Biochemist: The target is an HTH luxR-type domain-containing protein from Pantoea: MLRVIGKHGENVFLTDKEIAVIGFYMTGMKLQQIACRTGMDVLKIRYHKRRVMRKLGVKNNKELILWFIANRPSFSLEEREG

The starting antibody Fv, numbered sequentially along each of its heavy (HC) and light (LC) chains, is: VH: QVQLQESGPGLVKPSETLSLTCTVSGFFDDDDTYHWVRQAPGKGLEWLGVILSDGTPHYNTPFTSRLTISVDTSKNQFSLKLSSVTAADTAVYYCARRDQDDDLHWGQGTLVTVSS VL: EIVLTQSPDFQSVTPKEKVTITCRASQSVDDELHWYQQKPDQSPKLLIKHASTLESGIPSRFSGSGSGTDFTLTINSLEAEDAATYYCQQSLGSQQTFGQGTKLEIK

The predicted pose of the binder on its target:
């Protein structure tokens, strides 16, 4: 589980599945490609992505991408510590 | 104000194929899902299946042998074909779109009667 | 298959009364549980998404709660226009299901 800062400054906790789905999405994959890569049901992938967005307080894909760019160092640091 | 509209024959003979089309206002979004739901007279809602904009369908298990859902993004349409129909397939058929906010937008519904 | 069981199947209620409808899932659906209202000869209308989020334009007398397997729709002060059939729906994964419905009538 990863702690991040949401759009409105709140502490937000992401599950391992949520982290994985966002990580793949930000490499430019469409949801079907993520499903193929992970073996997950595409509708469950959509669920995890939408749940991250609700937790972060972002309303659309543009806001999600902007949030990710602003928080990219947090993901890199977490990977090193892992 | 109507964002989805079902169209197709209201009467189908037993053993034939029920065929419906849903016209969606706007473009097909990669994150949206497109559903068919039916309701037999006096009965509850029954989910039939879903299709994504890339043409990938998922069917409710009892219908996998008879049901085909397809999409034509160039026409802003998705369609349902249900083969080998019986009187049990008489229902109001709804199309629906689940958008990126997880709001579900319903069509008006169309009654299809299977009559011998 | 995830089965959703609503309770009660039918309830006759007095205006201004608090009404509670339950939905129990046969396995966890996390918060992917939605509530719909359907009036005769109309399409279903979304009331509550993700167990507890009130849909825009829906009166605040409606509320939802629960997670996992046990969910509740509450109408805090029933109005005559709330006479309808109510459905829960789970949307977790590729096999989505509706509850059997709960019909509310005015006494």
């Amino acid at each position: 589980m990863l702690r991040v800062i949401g759009k409105h400054g709140e502490n937000v906790f992401l599950t391992d599945k949520e982290i994985a789905v966002i990580g793949f999405y930000m490499t430019g994959m469409k949801l079907q490609q993520i499903a193929c890569r992970t073996g997950m049901d595409v509708l469950k992938i959509r669920y995890h992505k939408r749940r991250v967005m609700r937790k972060l307080g972002v309303k659309n894909n543009k806001e999600l991408i902007l949030w990710f760019i602003a928080n990219r160092p947090s993901f890199s640091l977490e990977e090193r510590e892992g | 104000q109507v964002q989805l509209q079902e169209s197709g024959p209201g009467l189908v003979k037993p053993s034939e194929t029920l065929s419906l089309t849903c016209t969606v206002s706007g473009f097909f979004d990669d994150d949206d899902t497109y559903h068919w739901v039916r309701q037999a007279p006096g009965k509850g809602l029954e989910w039939l299946g879903v299709i994504l904009s890339d043409g990938t369908p998922h069917y409710n298990t009892p219908f996998t042998s008879r049901l085909t859902i397809s999409v034509d993004t160039s026409k802003n349409q998705f369609s349902l074909k249900l083969s080998s129909v019986t009187a049990a397939d008489t229902a109001v058929y709804y199309c629906a779109r689940r958008d990126q906010d997880d709001d579900l937008h319903w069509g008006q519904g169309t009654l299809v009667t299977v009559s011998s | 298959e995830i089965v959703l069981t609503q309770s009660p199947d039918f309830q006759s209620v007095t205006p201004k009364e608090k009404v509670t409808i339950t939905c129990r899932a046969s396995q966890s659906v996390d918060d992917e549980l939605h509530w719909y209202q359907q009036k005769p000869d109309q399409s279903p209308k979304l009331l509550i998404k993700h167990a507890s989020t009130l849909e825009s334009g829906i009166p605040s007398r409606f509320s939802g709660s629960g997670s996992g397997t046990d969910f509740t729709l509450t109408i805090n002060s029933l109005e005559a226009e709330d006479a309808a059939t109510y459905y829960c729906q789970q949307s977790l994964g590729s096999q989505q299901t509706f509850g059997q419905g709960t019909k509310l009538e005015i006494k």

Structural biologist: The structures and effects on binding are all computed, so treat them as plausible estimates rather than measurements.

Biochemist: What does HC T56S, in CDR-H2, do?

Structural biologist: Predicted affinity rises, and this candidate becomes the parent for further edits. Threonine only grazes the target's Q32, whereas serine rests against it. Dropping the methyl group may let the loop settle closer.

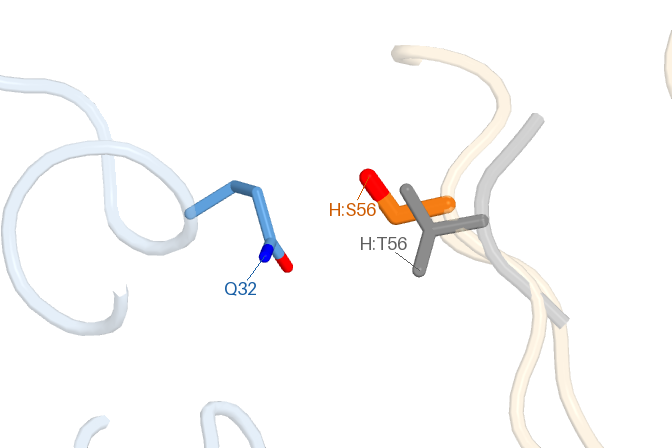
HC T56S beside target Q32, with the old side chain in gray, the new one in orange and the target's residues in blue. These views use one predicted model apiece and draw its polar contacts as dashes; the text counts only contacts that most of the models share.

Biochemist: And HC D102F, in CDR-H3?

Structural biologist: Predicted affinity falls sharply, so the parent stays. The aspartate forms a salt bridge with target R46, and with phenylalanine the binder cannot be placed reliably. That suggests the negative charge matters here, though there are no trustworthy new contacts to inspect.

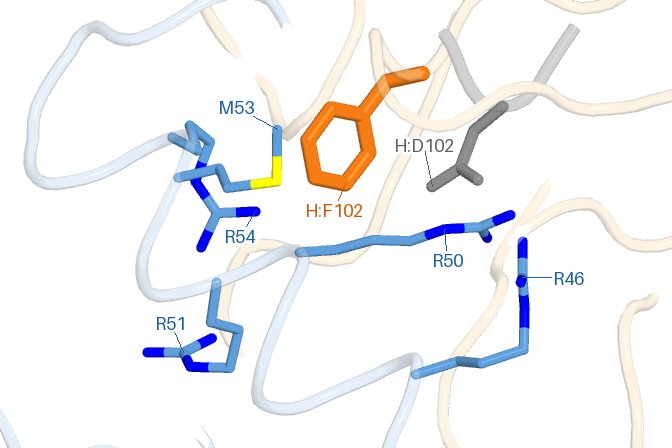
HC D102F with target R46, R50, R51, M53 and R54.

Biochemist: How does LC L92Y, in CDR-L3, fare?

Structural biologist: It is about level by the score and is not kept. Tyrosine preserves leucine's packing against target Y47 and adds a backbone hydrogen bond to target K44. New HC contacts appear with target L43 and Q32, but LC S94 loses its backbone hydrogen bond to target D41. The gains and the loss may offset each other.

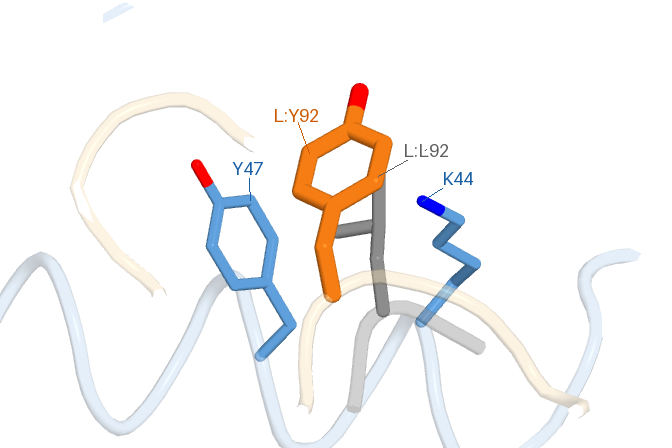
LC L92Y with target K44 and Y47.

Biochemist: What about LC D30G, in CDR-L1?

Structural biologist: That candidate is inferior by the score and is dropped. The aspartate lies against target Y47 and hydrogen-bonds to it, while glycine makes no consistent contact. LC L92 also loses touch with Y47, so removing this side chain probably loosens the fit around that ring.

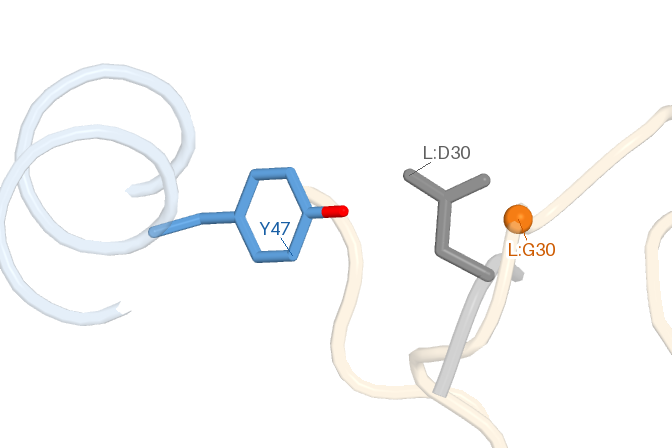
LC D30G beside target Y47.

Biochemist: What happens with HC D31Q, in CDR-H1?

Structural biologist: Predicted affinity decreases, and the parent stands. The backbone hydrogen bond to target R46 survives, but the salt bridge with target K49 becomes an ordinary hydrogen bond, and the bond to target N61 disappears. Elsewhere, LC S94 lets go of target D41, and HC H58 shifts from target V42 to L43. A neutral amide seems a poorer partner for the lysine than a carboxylate.

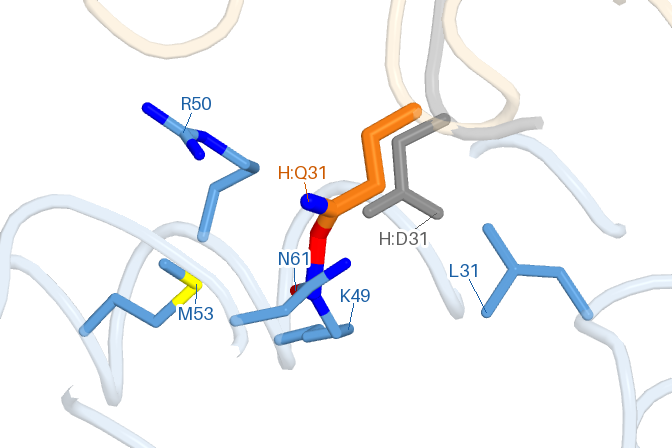
HC D31Q with target L31, K49, R50, M53 and N61.

Biochemist: And LC G93Y, in CDR-L3?

Structural biologist: Predicted affinity is essentially unchanged, so glycine stays. It only skims target D41, L43 and K44, whereas tyrosine leans on K44, and LC Q96 gains contact with L43. However, LC H50 loses its hydrogen bond to target R54, and the added packing brings no net benefit.

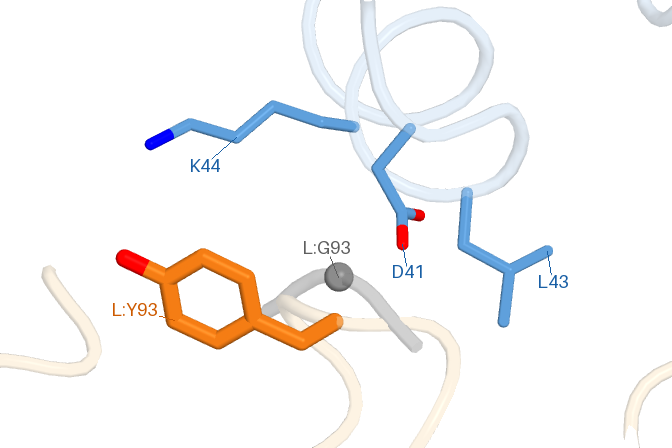
LC G93Y with target D41, L43 and K44.

Biochemist: What does HC D102W give?

Structural biologist: A candidate far inferior by the score, which is discarded. The aspartate that pairs with target R46 is gone, and no dependable binding arrangement emerges. Aromatic rings can stack on arginine, but here that apparently cannot replace a salt bridge.

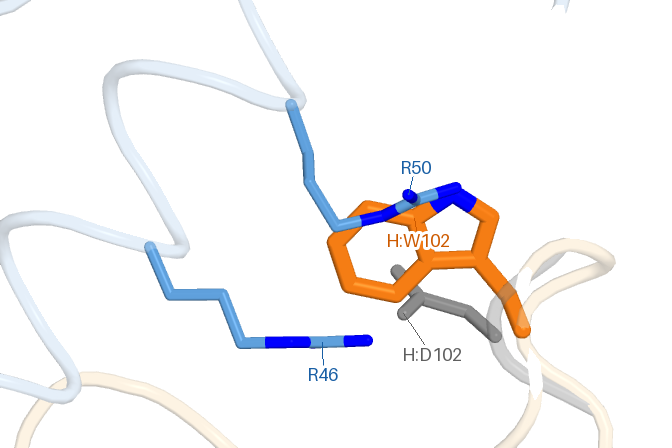
HC D102W, with the candidate laid onto the parent's pose, near target R46 and R50.

Biochemist: How about HC H58R, in CDR-H2?

Structural biologist: Predicted affinity holds about steady, and the edit is not adopted. Histidine sits against target V42, while arginine contacts target L43 and forms a salt bridge with target D41. Meanwhile LC S94 loses its hydrogen bonds to D41, so the binder seems merely to trade one way of holding that aspartate for another.

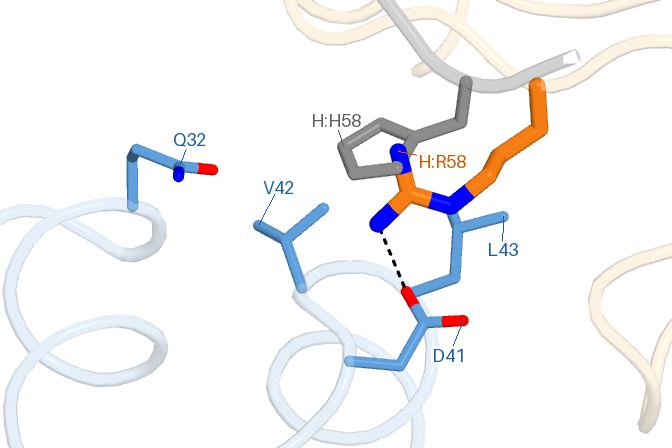
HC H58R with target Q32, D41, V42 and L43.

Biochemist: What comes of HC S56F?

Structural biologist: It roughly ties with the parent by the score, so serine remains. Both side chains rest against target Q32. Since a large ring does about as well, small size alone cannot explain serine's advantage over threonine. Making contact with Q32 may be what counts.

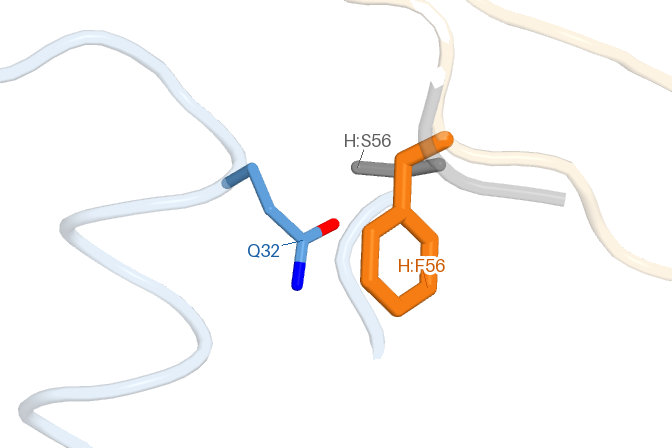
HC S56F beside target Q32.

Biochemist: And LC H50Q, in CDR-L2?

Structural biologist: Predicted affinity hardly moves, and the parent is retained. Histidine both touches and hydrogen-bonds to target R54, while glutamine keeps only the packing. That hydrogen bond appears to contribute little.

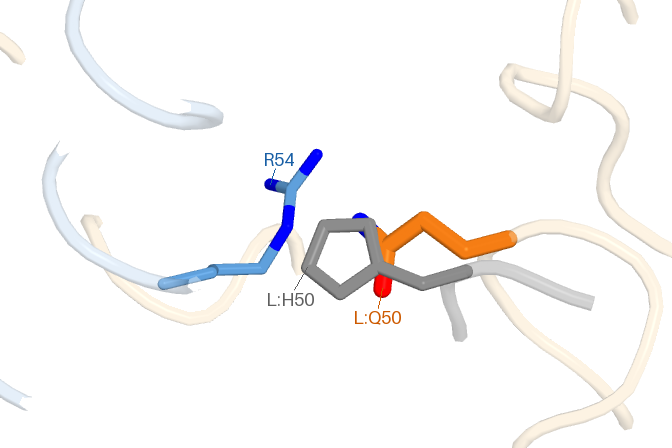
LC H50Q beside target R54.

Biochemist: What is the effect of LC E32W, in CDR-L1?

Structural biologist: Predicted affinity falls, so glutamate stays. Either residue lies against target Y47, but tryptophan gives up the salt bridge with target R54. The bridge between HC D30 and target K30 goes too. Lost charge and added bulk could both contribute.

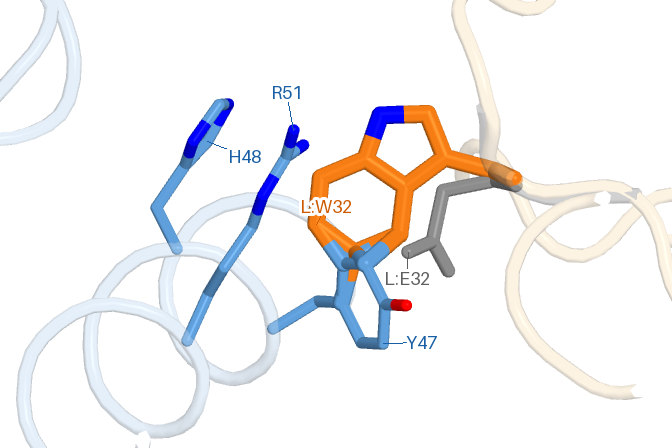
LC E32W, with the parent laid onto the candidate's pose, near target Y47, H48 and R51.

Biochemist: How does HC D101Q, in CDR-H3, compare?

Structural biologist: It is superior by the score and becomes the new parent. Aspartate only brushes target R50, whereas glutamine hydrogen-bonds to the backbone of K59, in a target loop. Glutamine is longer and can donate hydrogen bonds, which probably makes it more useful than an acid with no firm partner.

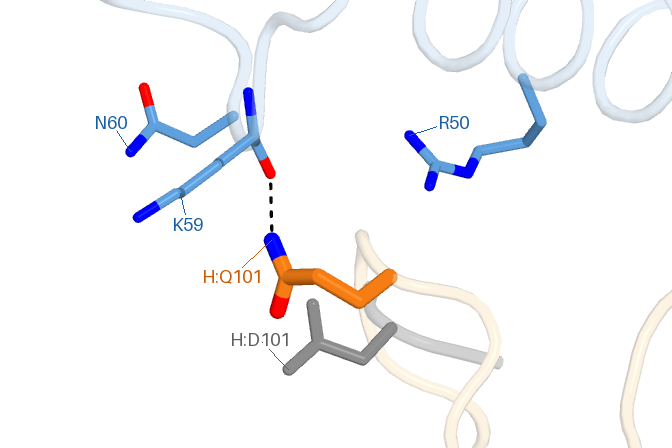
HC D101Q with target R50, K59 and N60.

Biochemist: What about HC D102R?

Structural biologist: Predicted affinity decreases steeply, and the edit is rejected. In this parent, the aspartate forms salt bridges with target R46, R50 and R54. With arginine, the placement of the binder is uncertain. Charge repulsion is plausible, but the neutral aromatics also fare badly, and all three replace a compact acid with something much larger.

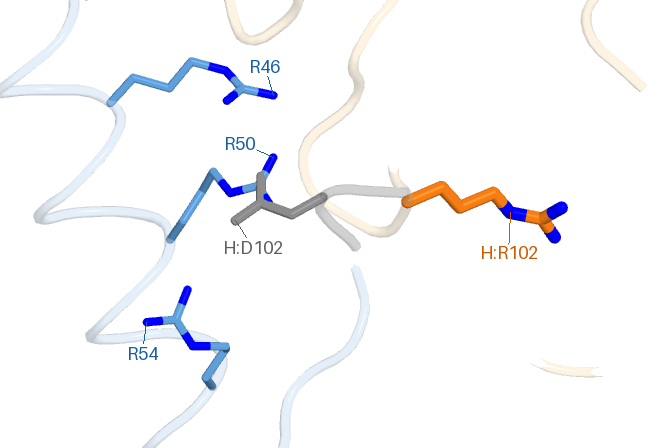
HC D102R with target R46, R50 and R54.

Biochemist: And HC D31E?

Structural biologist: Predicted affinity increases, making this candidate the parent. Glutamate keeps the salt bridge with target K49, the hydrogen bond to target N61 and the backbone hydrogen bond to target R46, and it adds packing against target L31. Glutamine has similar length yet lowers predicted affinity, so the extra reach seems useful only when the charge is preserved.

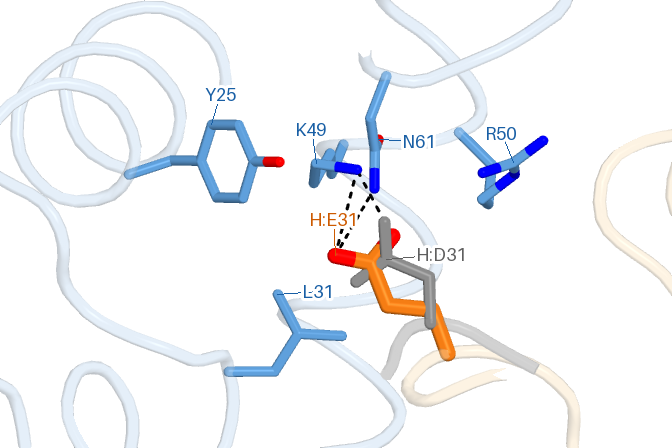
HC D31E with target Y25, L31, K49, R50 and N61.

Biochemist: What does LC E32F do?

Structural biologist: It is far inferior by the score and is not carried forward. In this parent, glutamate simply rests against target Y47, and phenylalanine touches both Y47 and R54. However, HC D102 loses its salt bridge with R54, and LC D30 loses contact with Y47. As with tryptophan, a ring in place of this acid seems to disturb charge pairs elsewhere.

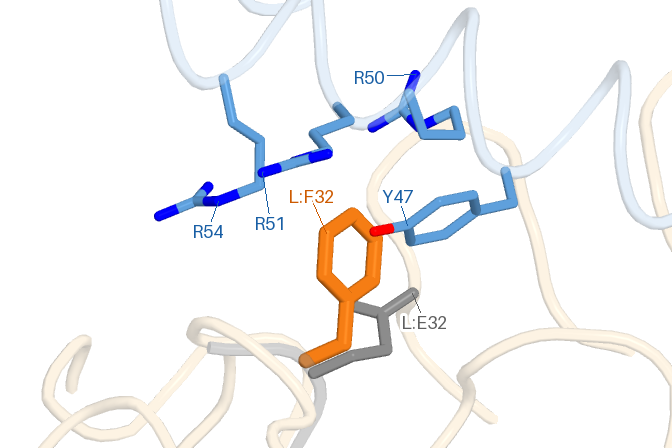
LC E32F, with the parent laid onto the candidate's pose, near target Y47, R50, R51 and R54.

Biochemist: Which design is best overall?

Structural biologist: The one carrying HC D31E + HC T56S + HC D101Q, with LC unchanged. It is far superior to the start by the score, though confidence in its predicted interface is only moderate. Its sequence is: VH: QVQLQESGPGLVKPSETLSLTCTVSGFFDDEDTYHWVRQAPGKGLEWLGVILSDGSPHYNTPFTSRLTISVDTSKNQFSLKLSSVTAADTAVYYCARRDQQDDLHWGQGTLVTVSS VL: EIVLTQSPDFQSVTPKEKVTITCRASQSVDDELHWYQQKPDQSPKLLIKHASTLESGIPSRFSGSGSGTDFTLTINSLEAEDAATYYCQQSLGSQQTFGQGTKLEIK

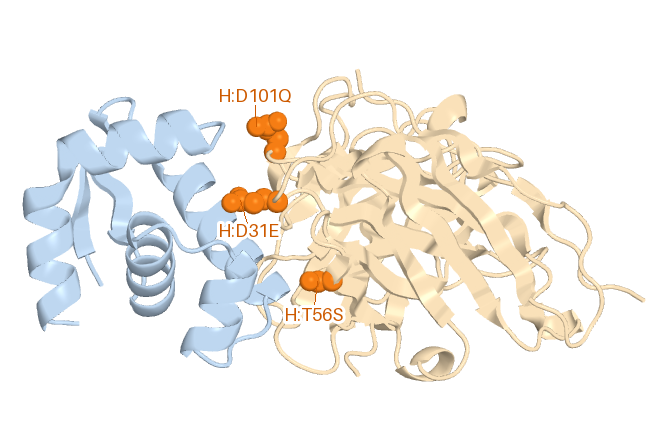
The whole final complex, with the target in pale blue, the binder in pale orange and the side chains of HC D31E + HC T56S + HC D101Q as orange spheres.

Biochemist: So what does this target want from a binder?

Structural biologist: The predictions favor well-placed acids facing its basic helical surface. HC D102 pairs with target R46 and R54 and tolerates none of the replacements tried. HC E31 supplies charge for target K49 and reach toward target L31. LC D31 pairs with target R51 and R54, although no edit tests its importance.

Around those charges, LC D30, LC E32 and LC L92 cradle target Y47, and LC S94 hydrogen-bonds to target D41. The predictions also favor turning glancing contacts into firmer ones, with an amide at HC Q101 for the backbone of target K59, and serine or phenylalanine at HC position 56. The contact with target Q32 is not prominent in the final complex, so that explanation is tentative.

They argue against aromatics or arginine in place of HC D102, aromatics in place of LC E32, a neutral amide at HC position 31 and glycine in place of LC D30. Larger side chains at LC L92, LC G93 or HC H58 bring no predicted gain, perhaps because each new contact costs an existing one.